A nanobody against an Amphi-Trp domain

The starting design was a 124-residue nanobody set against an Amphi-Trp domain-containing protein from Chloroflexota, which it met chiefly through CDR2 and CDR3. All structures and binding outcomes described here were computed, and none was measured. Residues are numbered sequentially along each chain, without an antibody numbering scheme.

Target: MSTKSELNLKGKSVKDQLLAVEEILKSITKTNSVEILTNEELLVKYIPPKAIEMKIKIKFKYKDDVWRITLERE

Starting nanobody: QVQLQQSGGGLVQAGGSLRLSCAASGRTFSDHTVGWFRQAPGKEREFVGGIIGSFRLTTYADSVRGRFTISRDDAKATVYLQMNSLKPEDTAVYYCATSPSDDGELNLGGFAIWGQGTQVTVSS

Backbone model:
Amino acid sequence: MSTKSELNLKGKSVKDQLLAVEEILKSITKTNSVEILTNEELLVKYIPPKAIEMKIKIKFKYKDDVWRITLERE
Amino acid sequence: QVQLQQSGGGLVQAGGSLRLSCAASGRTFSDHTVGWFRQAPGKEREFVGGIIGSFRLTTYADSVRGRFTISRDDAKATVYLQMNSLKPEDTAVYYCATSPSDDGELNLGGFAIWGQGTQVTVSS
């Protein structure tokens, strides 16, 4: 069973966005994926080393001043 | 088929600098994500840093942040890894790799094309 969820972090503080990302990375399983919306470039720099260590695939798209970050376990 | 040619490694004293090159033969890869990895003897290959597709955004592992810089020269179809303030623990074979995706995807499982590897040895 596969699920996909979207989490909009725009408007939250940078600290709260980073905490949310840490929780999301721990929650990714082989059967779910999460799509994050953010306007904070720091998340785009923060996520890749951690996700790669955890065997989580990452896709980035940027449109209309919003980053769309897709995370799913390989 | 695209091939990546690496150059620029060697032996250097601690505190020194080296620049590694990763060139694509016969084509541009300006829209591709390029990652740098390294593998020391007896250790698993680890991510060093990358440049994300057309966004030219760079990311680095904590162990190299502030010392290593990735840049791209589209005219030469080449990505560089500038390594400064080198330490003995940076000794490894360094690999560049590229994703075939055109949408700025950074993915360890999506790196299908790898360079041949370049030895970097940092002596104390």

In CDR2, the binder's I52 rested on target F60, F55 on target Y62 and W67, and L57 between target W67 and the helical residues E41, V44 and K45. Binder T59 lay against target K45 and P48 and hydrogen-bonded to the K45 backbone. From CDR3, E105 leaned on the target's K59 and L106 on its F60, while framework F47 covered target P49 and I52. Each mutant was made from the current lead, initially this design, and compared with it.

The G104Y/L106P mutant showed reduced predicted binding. In CDR3, G104 had grazed target F60, but tyrosine found no lasting partner. Proline at 106 made a backbone hydrogen bond with F60 and gave up the leucine's packing on it. That lost packing may have mattered, although the two swaps could not be judged separately.

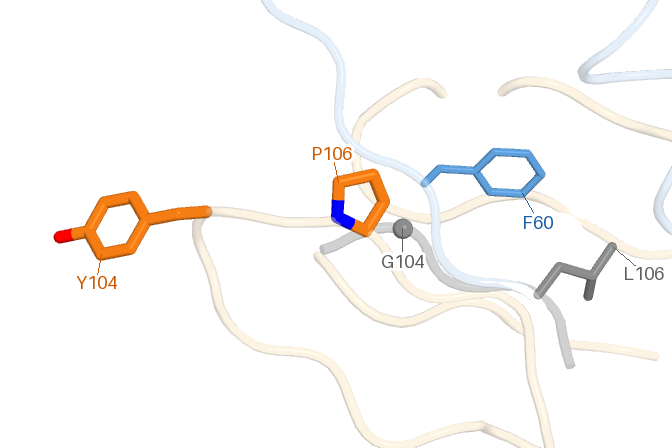
G104Y/L106P near target F60, with the old binder laid onto the new pose, old side chains in gray, new ones in orange and target residues in blue. Throughout, dashed lines are the polar contacts of just the one model drawn; the text follows the consensus of the predictions, so the two can differ.

The modelled affinity of the T58W mutant was lower than that of the current lead. This CDR2 position only brushed target K45, whether it held threonine or tryptophan, so the large ring bought no new packing. Salt bridges appeared elsewhere, from binder E44 to target K55 and binder D62 to target K50, and the contacts left the decline unexplained.

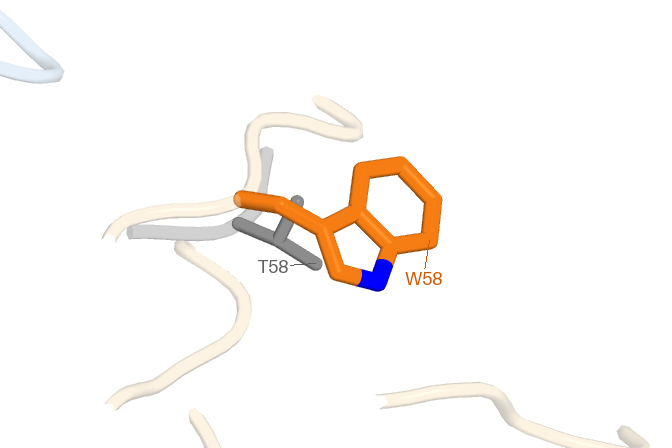
T58W, with no target residue close enough to be drawn.

For the L57Y mutant, computed affinity declined. Leucine had fitted among target E41, V44, K45 and W67, whereas with tyrosine the complex could not be placed reliably. A long, rigid aromatic side chain was probably too much for the space between helix and strand.

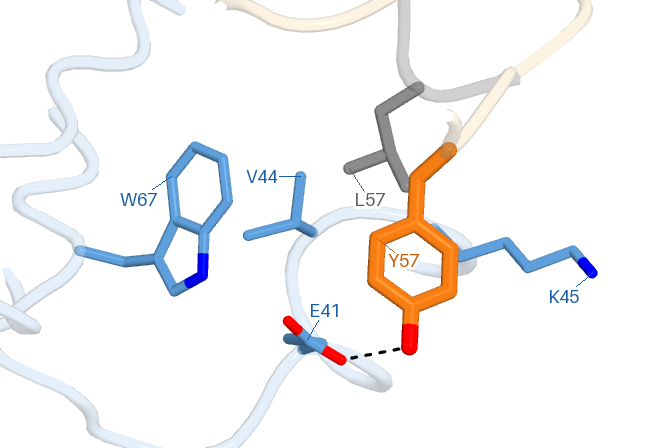
L57Y with target E41, V44, K45 and W67.

The L106N mutant showed essentially unchanged predicted binding and was not kept. Asparagine still lay against target F60 and added a backbone hydrogen bond with it, while binder T58 gained one to target K45. The position evidently tolerated a polar residue of about leucine's size that preserved the contact with the ring.

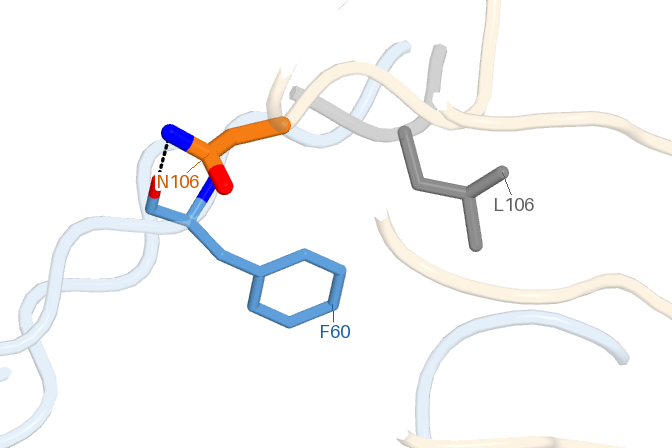
L106N beside target F60, with the old binder laid onto the new pose.

The T59Y mutant's affinity appeared lower in the model. Threonine had both packed on the target helix at K45 and P48 and bonded to its backbone, but the tyrosine version had no dependable binding geometry. The ring may have been hard to accommodate so close to the helix.

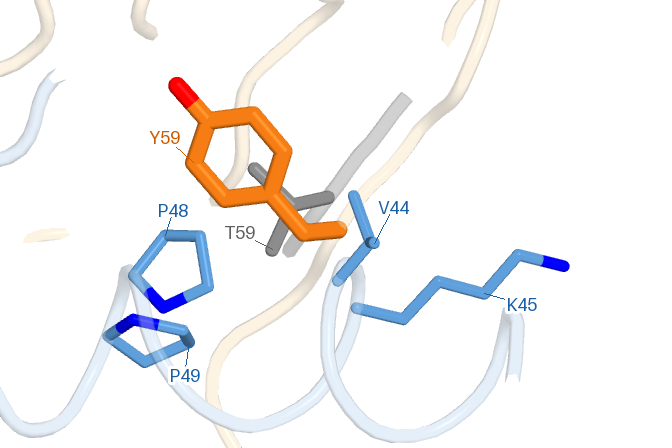
T59Y with target V44, K45, P48 and P49.

For T59N, predicted affinity also fell, and the docking was again uncertain. Asparagine can donate hydrogen bonds, but it differs from threonine in reach and lacks its methyl group. Polarity alone seemed insufficient at a position that also had to lie against target K45 and P48.

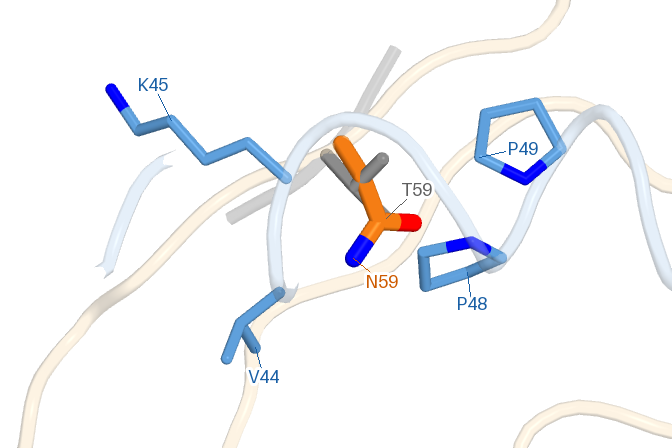
T59N with target V44, K45, P48 and P49.

The I52R/L57Y mutant showed greatly reduced predicted binding, and no trustworthy arrangement of the complex emerged. Binder I52 had rested on target F60, and L57 between the helix and W67. Since L57Y alone had cost less, placing a long, charged arginine at a hydrophobic contact probably added to the damage.

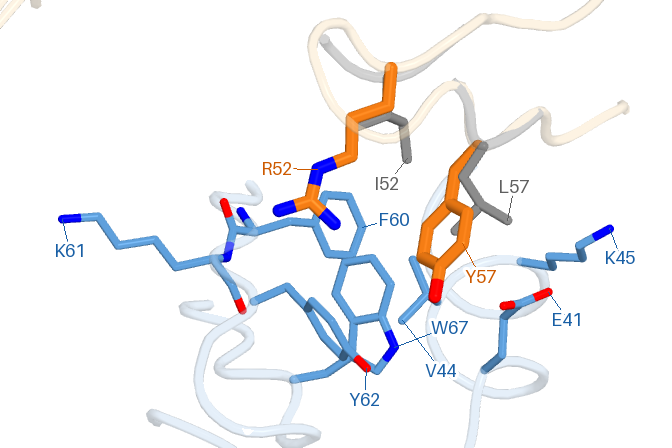
I52R/L57Y laid onto the earlier design's pose, with target E41, V44, K45, F60, K61, Y62 and W67.

The computed affinity of T59M/G104V was about the same as that of the current lead, which stayed in place. Methionine lost the threonine's hydrogen bond but retained the packing on target K45 and P48. Valine at 104 settled against target F60 and bonded to it backbone to backbone. Binder E44 also formed a salt bridge with target K55, E105 reached target K57, and N107 bonded to the backbone of target I56. These gains may have offset the lost bond, though neither swap was tested alone.

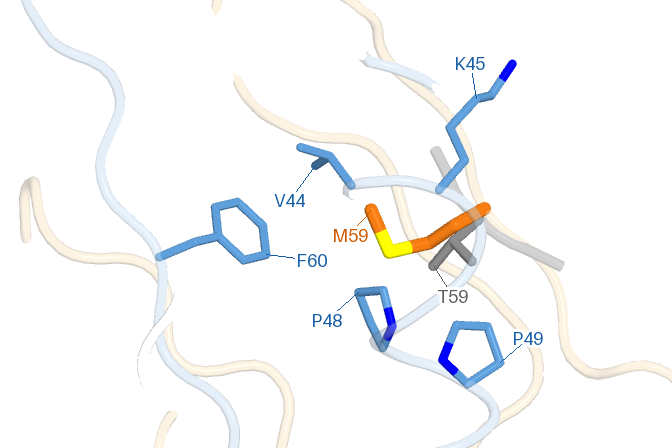
The T59M swap with target V44, K45, P48, P49 and F60.

For D103T/G109Y, predicted affinity held steady, and neither swap was retained. Position 103 in CDR3 had no persistent contact as either aspartate or threonine. Tyrosine at 109 reached target K57, which glycine had not, but the added packing brought the pair no net benefit.

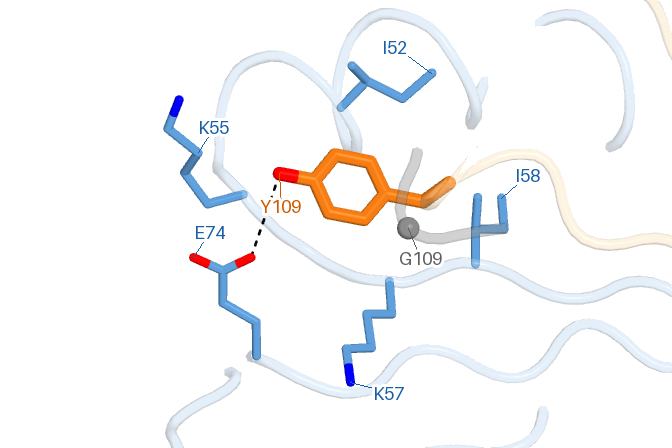
The G109Y swap with target I52, K55, K57, I58 and E74, the old binder laid onto the new pose.

The L108Q mutant showed improved predicted binding and became the current lead. The CDR3 leucine had only skimmed target I52, and glutamine made no stable contact at all. The binder shifted, however: T58 gained a backbone hydrogen bond to target K45, E105 packed on target K57, and N107 bonded to the backbone of target I56. The benefit was probably indirect, with a polar residue at 108 letting its neighbors settle along the target strand.

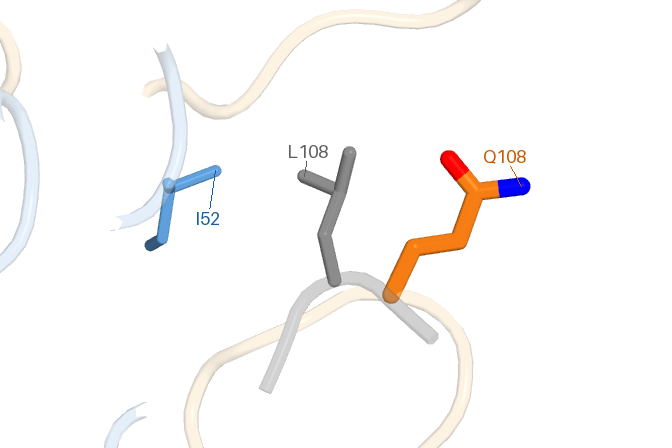
L108Q near target I52.

The L106I mutant's modelled affinity was lower than that of the new lead. In the shifted pose, L106 packed on target P48 and F60 and shared a backbone hydrogen bond with target I58. Isoleucine kept the bond but lost the packing. Branching next to the backbone apparently put the same hydrophobic bulk in a less useful place.

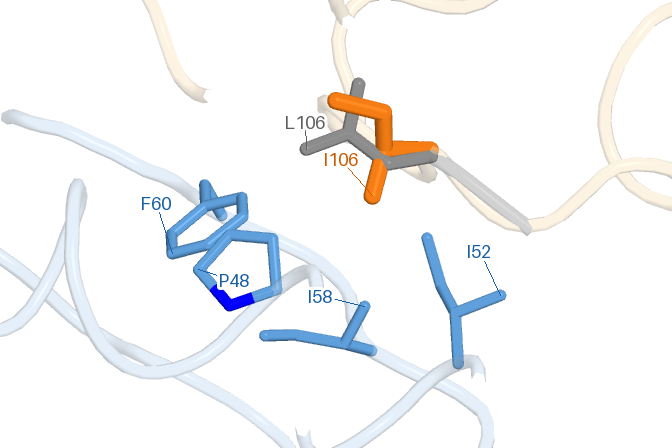
L106I with target P48, I52, I58 and F60.

For D103G/N107G, computed affinity declined. D103 had lightly touched target K59, F60 and K61, and glycine lost this touch. N107 had done much more, hydrogen-bonding to target E74 and the backbone of I56 and I58 while lying against K57. Glycine there merely grazed target I52. Binder L106 gained packing on target I58, but the T58 bond to target K45 and the E105 contact with target K57 disappeared.

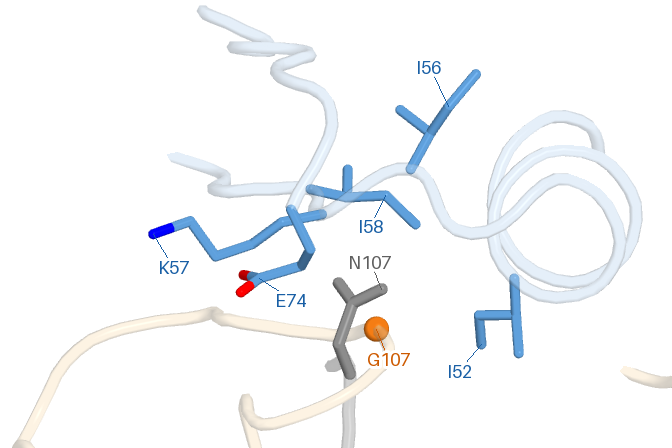
The N107G swap of the double mutant with target I52, I56, K57, I58 and E74.

The N107D mutant showed sharply reduced predicted binding, and its position on the target became uncertain. Aspartate has nearly the shape of asparagine, but replaces the hydrogen-bond-donating amide with a negative charge. It would therefore be a poor partner for backbone carbonyls on the target strand, and it was probably repelled by target E74.

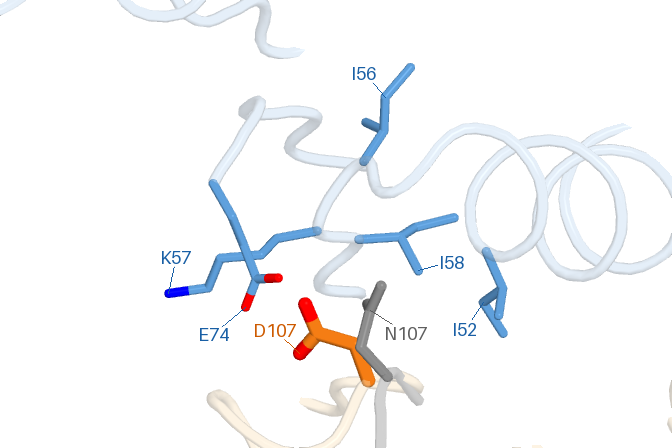
N107D with target I52, I56, K57, I58 and E74.

With N107G alone, affinity again appeared lower in the model. The hydrogen bonds to target I56, I58 and E74 vanished, and binder T58, E105 and L106 changed contacts just as in the double mutant. Removing the asparagine side chain was thus enough to weaken predicted binding without D103G. The milder loss than with aspartate suggested that a gap was easier to bear than a mismatched charge.

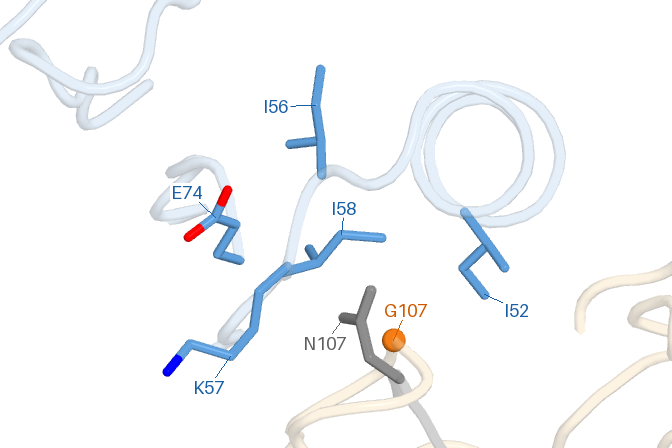
The single N107G swap with target I52, I56, K57, I58 and E74.

For F55R/L57Q, predicted affinity improved, and both swaps passed into the current lead. Arginine preserved the phenylalanine's packing on target Y62 and W67 and added a salt bridge with target E41, a natural use of its long chain and flat, charged tip. Glutamine at 57 bonded to the E41 backbone and stayed on target V44, but gave up the leucine's contacts with K45 and W67. Binder T58 also lost its bond to target K45. The new polar contacts plausibly outweighed these losses, though the credit belonged to the pair.

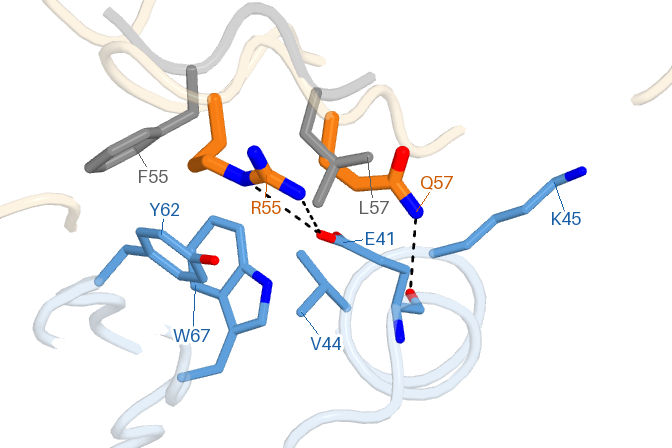
F55R/L57Q with target E41, V44, K45, Y62 and W67.

The Q57I/G109S mutant showed improved predicted binding and in turn became the current lead. Isoleucine traded the glutamine's hydrogen bond for packing across target E41, V44, K45 and W67, while serine at 109 just reached target E74. Binder T58 recovered its bond to target K45 and N107 packed on E74, although L106 lost its backbone bond with target I58. Refilling the hydrophobic space at 57 was a likely contributor, but its effect was not separated from that of the serine.

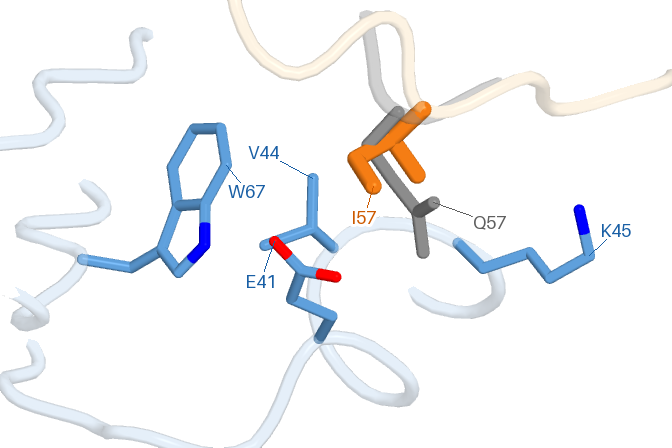
The Q57I swap with target E41, V44, K45 and W67.

The modelled affinity of I52W/N107S was far lower than that of the current lead. Binder I52 had packed on target F60 and W67, whereas tryptophan kept F60, left W67 and extended to V44 and P48. Serine at 107 still lay against target K57 and E74 but made none of the asparagine's hydrogen bonds. Binder L106 regained its backbone bond with target I58. The missing bonds at 107 fitted the earlier results there, though the bulky tryptophan may have shared the blame.

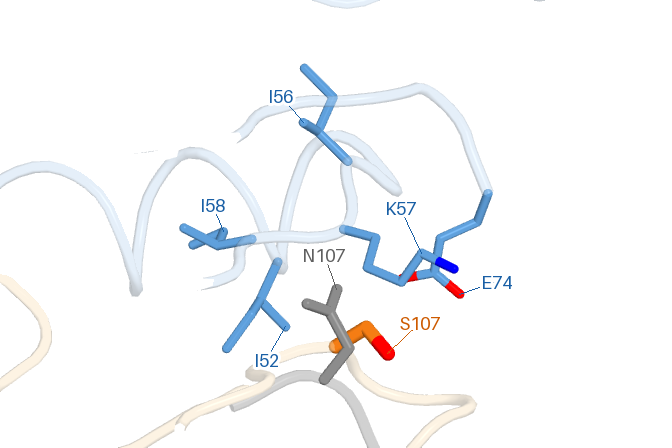
The N107S swap with target I52, I56, K57, I58 and E74.

The best design overall carried F55R/L57I/L108Q/G109S relative to the start. Its predicted binding was far better than that of the starting nanobody, and its interface was modelled with confidence.

Final nanobody: QVQLQQSGGGLVQAGGSLRLSCAASGRTFSDHTVGWFRQAPGKEREFVGGIIGSRRITTYADSVRGRFTISRDDAKATVYLQMNSLKPEDTAVYYCATSPSDDGELNQSGFAIWGQGTQVTVSS

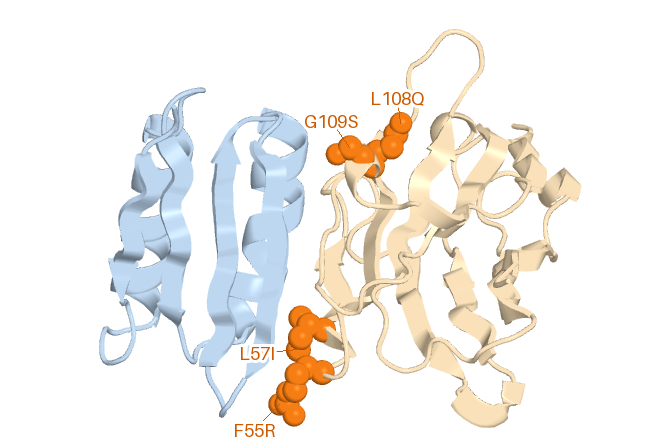
The whole final complex, with the target in pale blue, the binder in pale orange and side chains that differ from the start as orange spheres.

Against this target, the predictions favored a CDR2 fitted closely between the helix and the aromatic residues F60, Y62 and W67. That meant isoleucine at binder position 52, a compact aliphatic residue at 57, and at 55 an arginine able to lie on the rings while pairing with target E41. Threonines at 58 and 59 held target K45, and 59 appeared to need a side chain that could pack on K45 and P48. Aromatic swaps at 57, 58 and 59, asparagine at 59, and the mutants carrying arginine or tryptophan at 52 were all disfavored.

In CDR3, the predictions favored close contact with the target strand from I56 to K61, including a backbone bond from G104 to target F60 and a salt bridge from E105 to target K57. Position 106 was best served by a side chain that stayed on F60, as leucine and asparagine did, and position 108 by glutamine over leucine. Above all, they favored keeping the amide of N107, which tied the strand backbone and target E74 to the binder, and avoiding a shorter side chain or a negative charge in its place.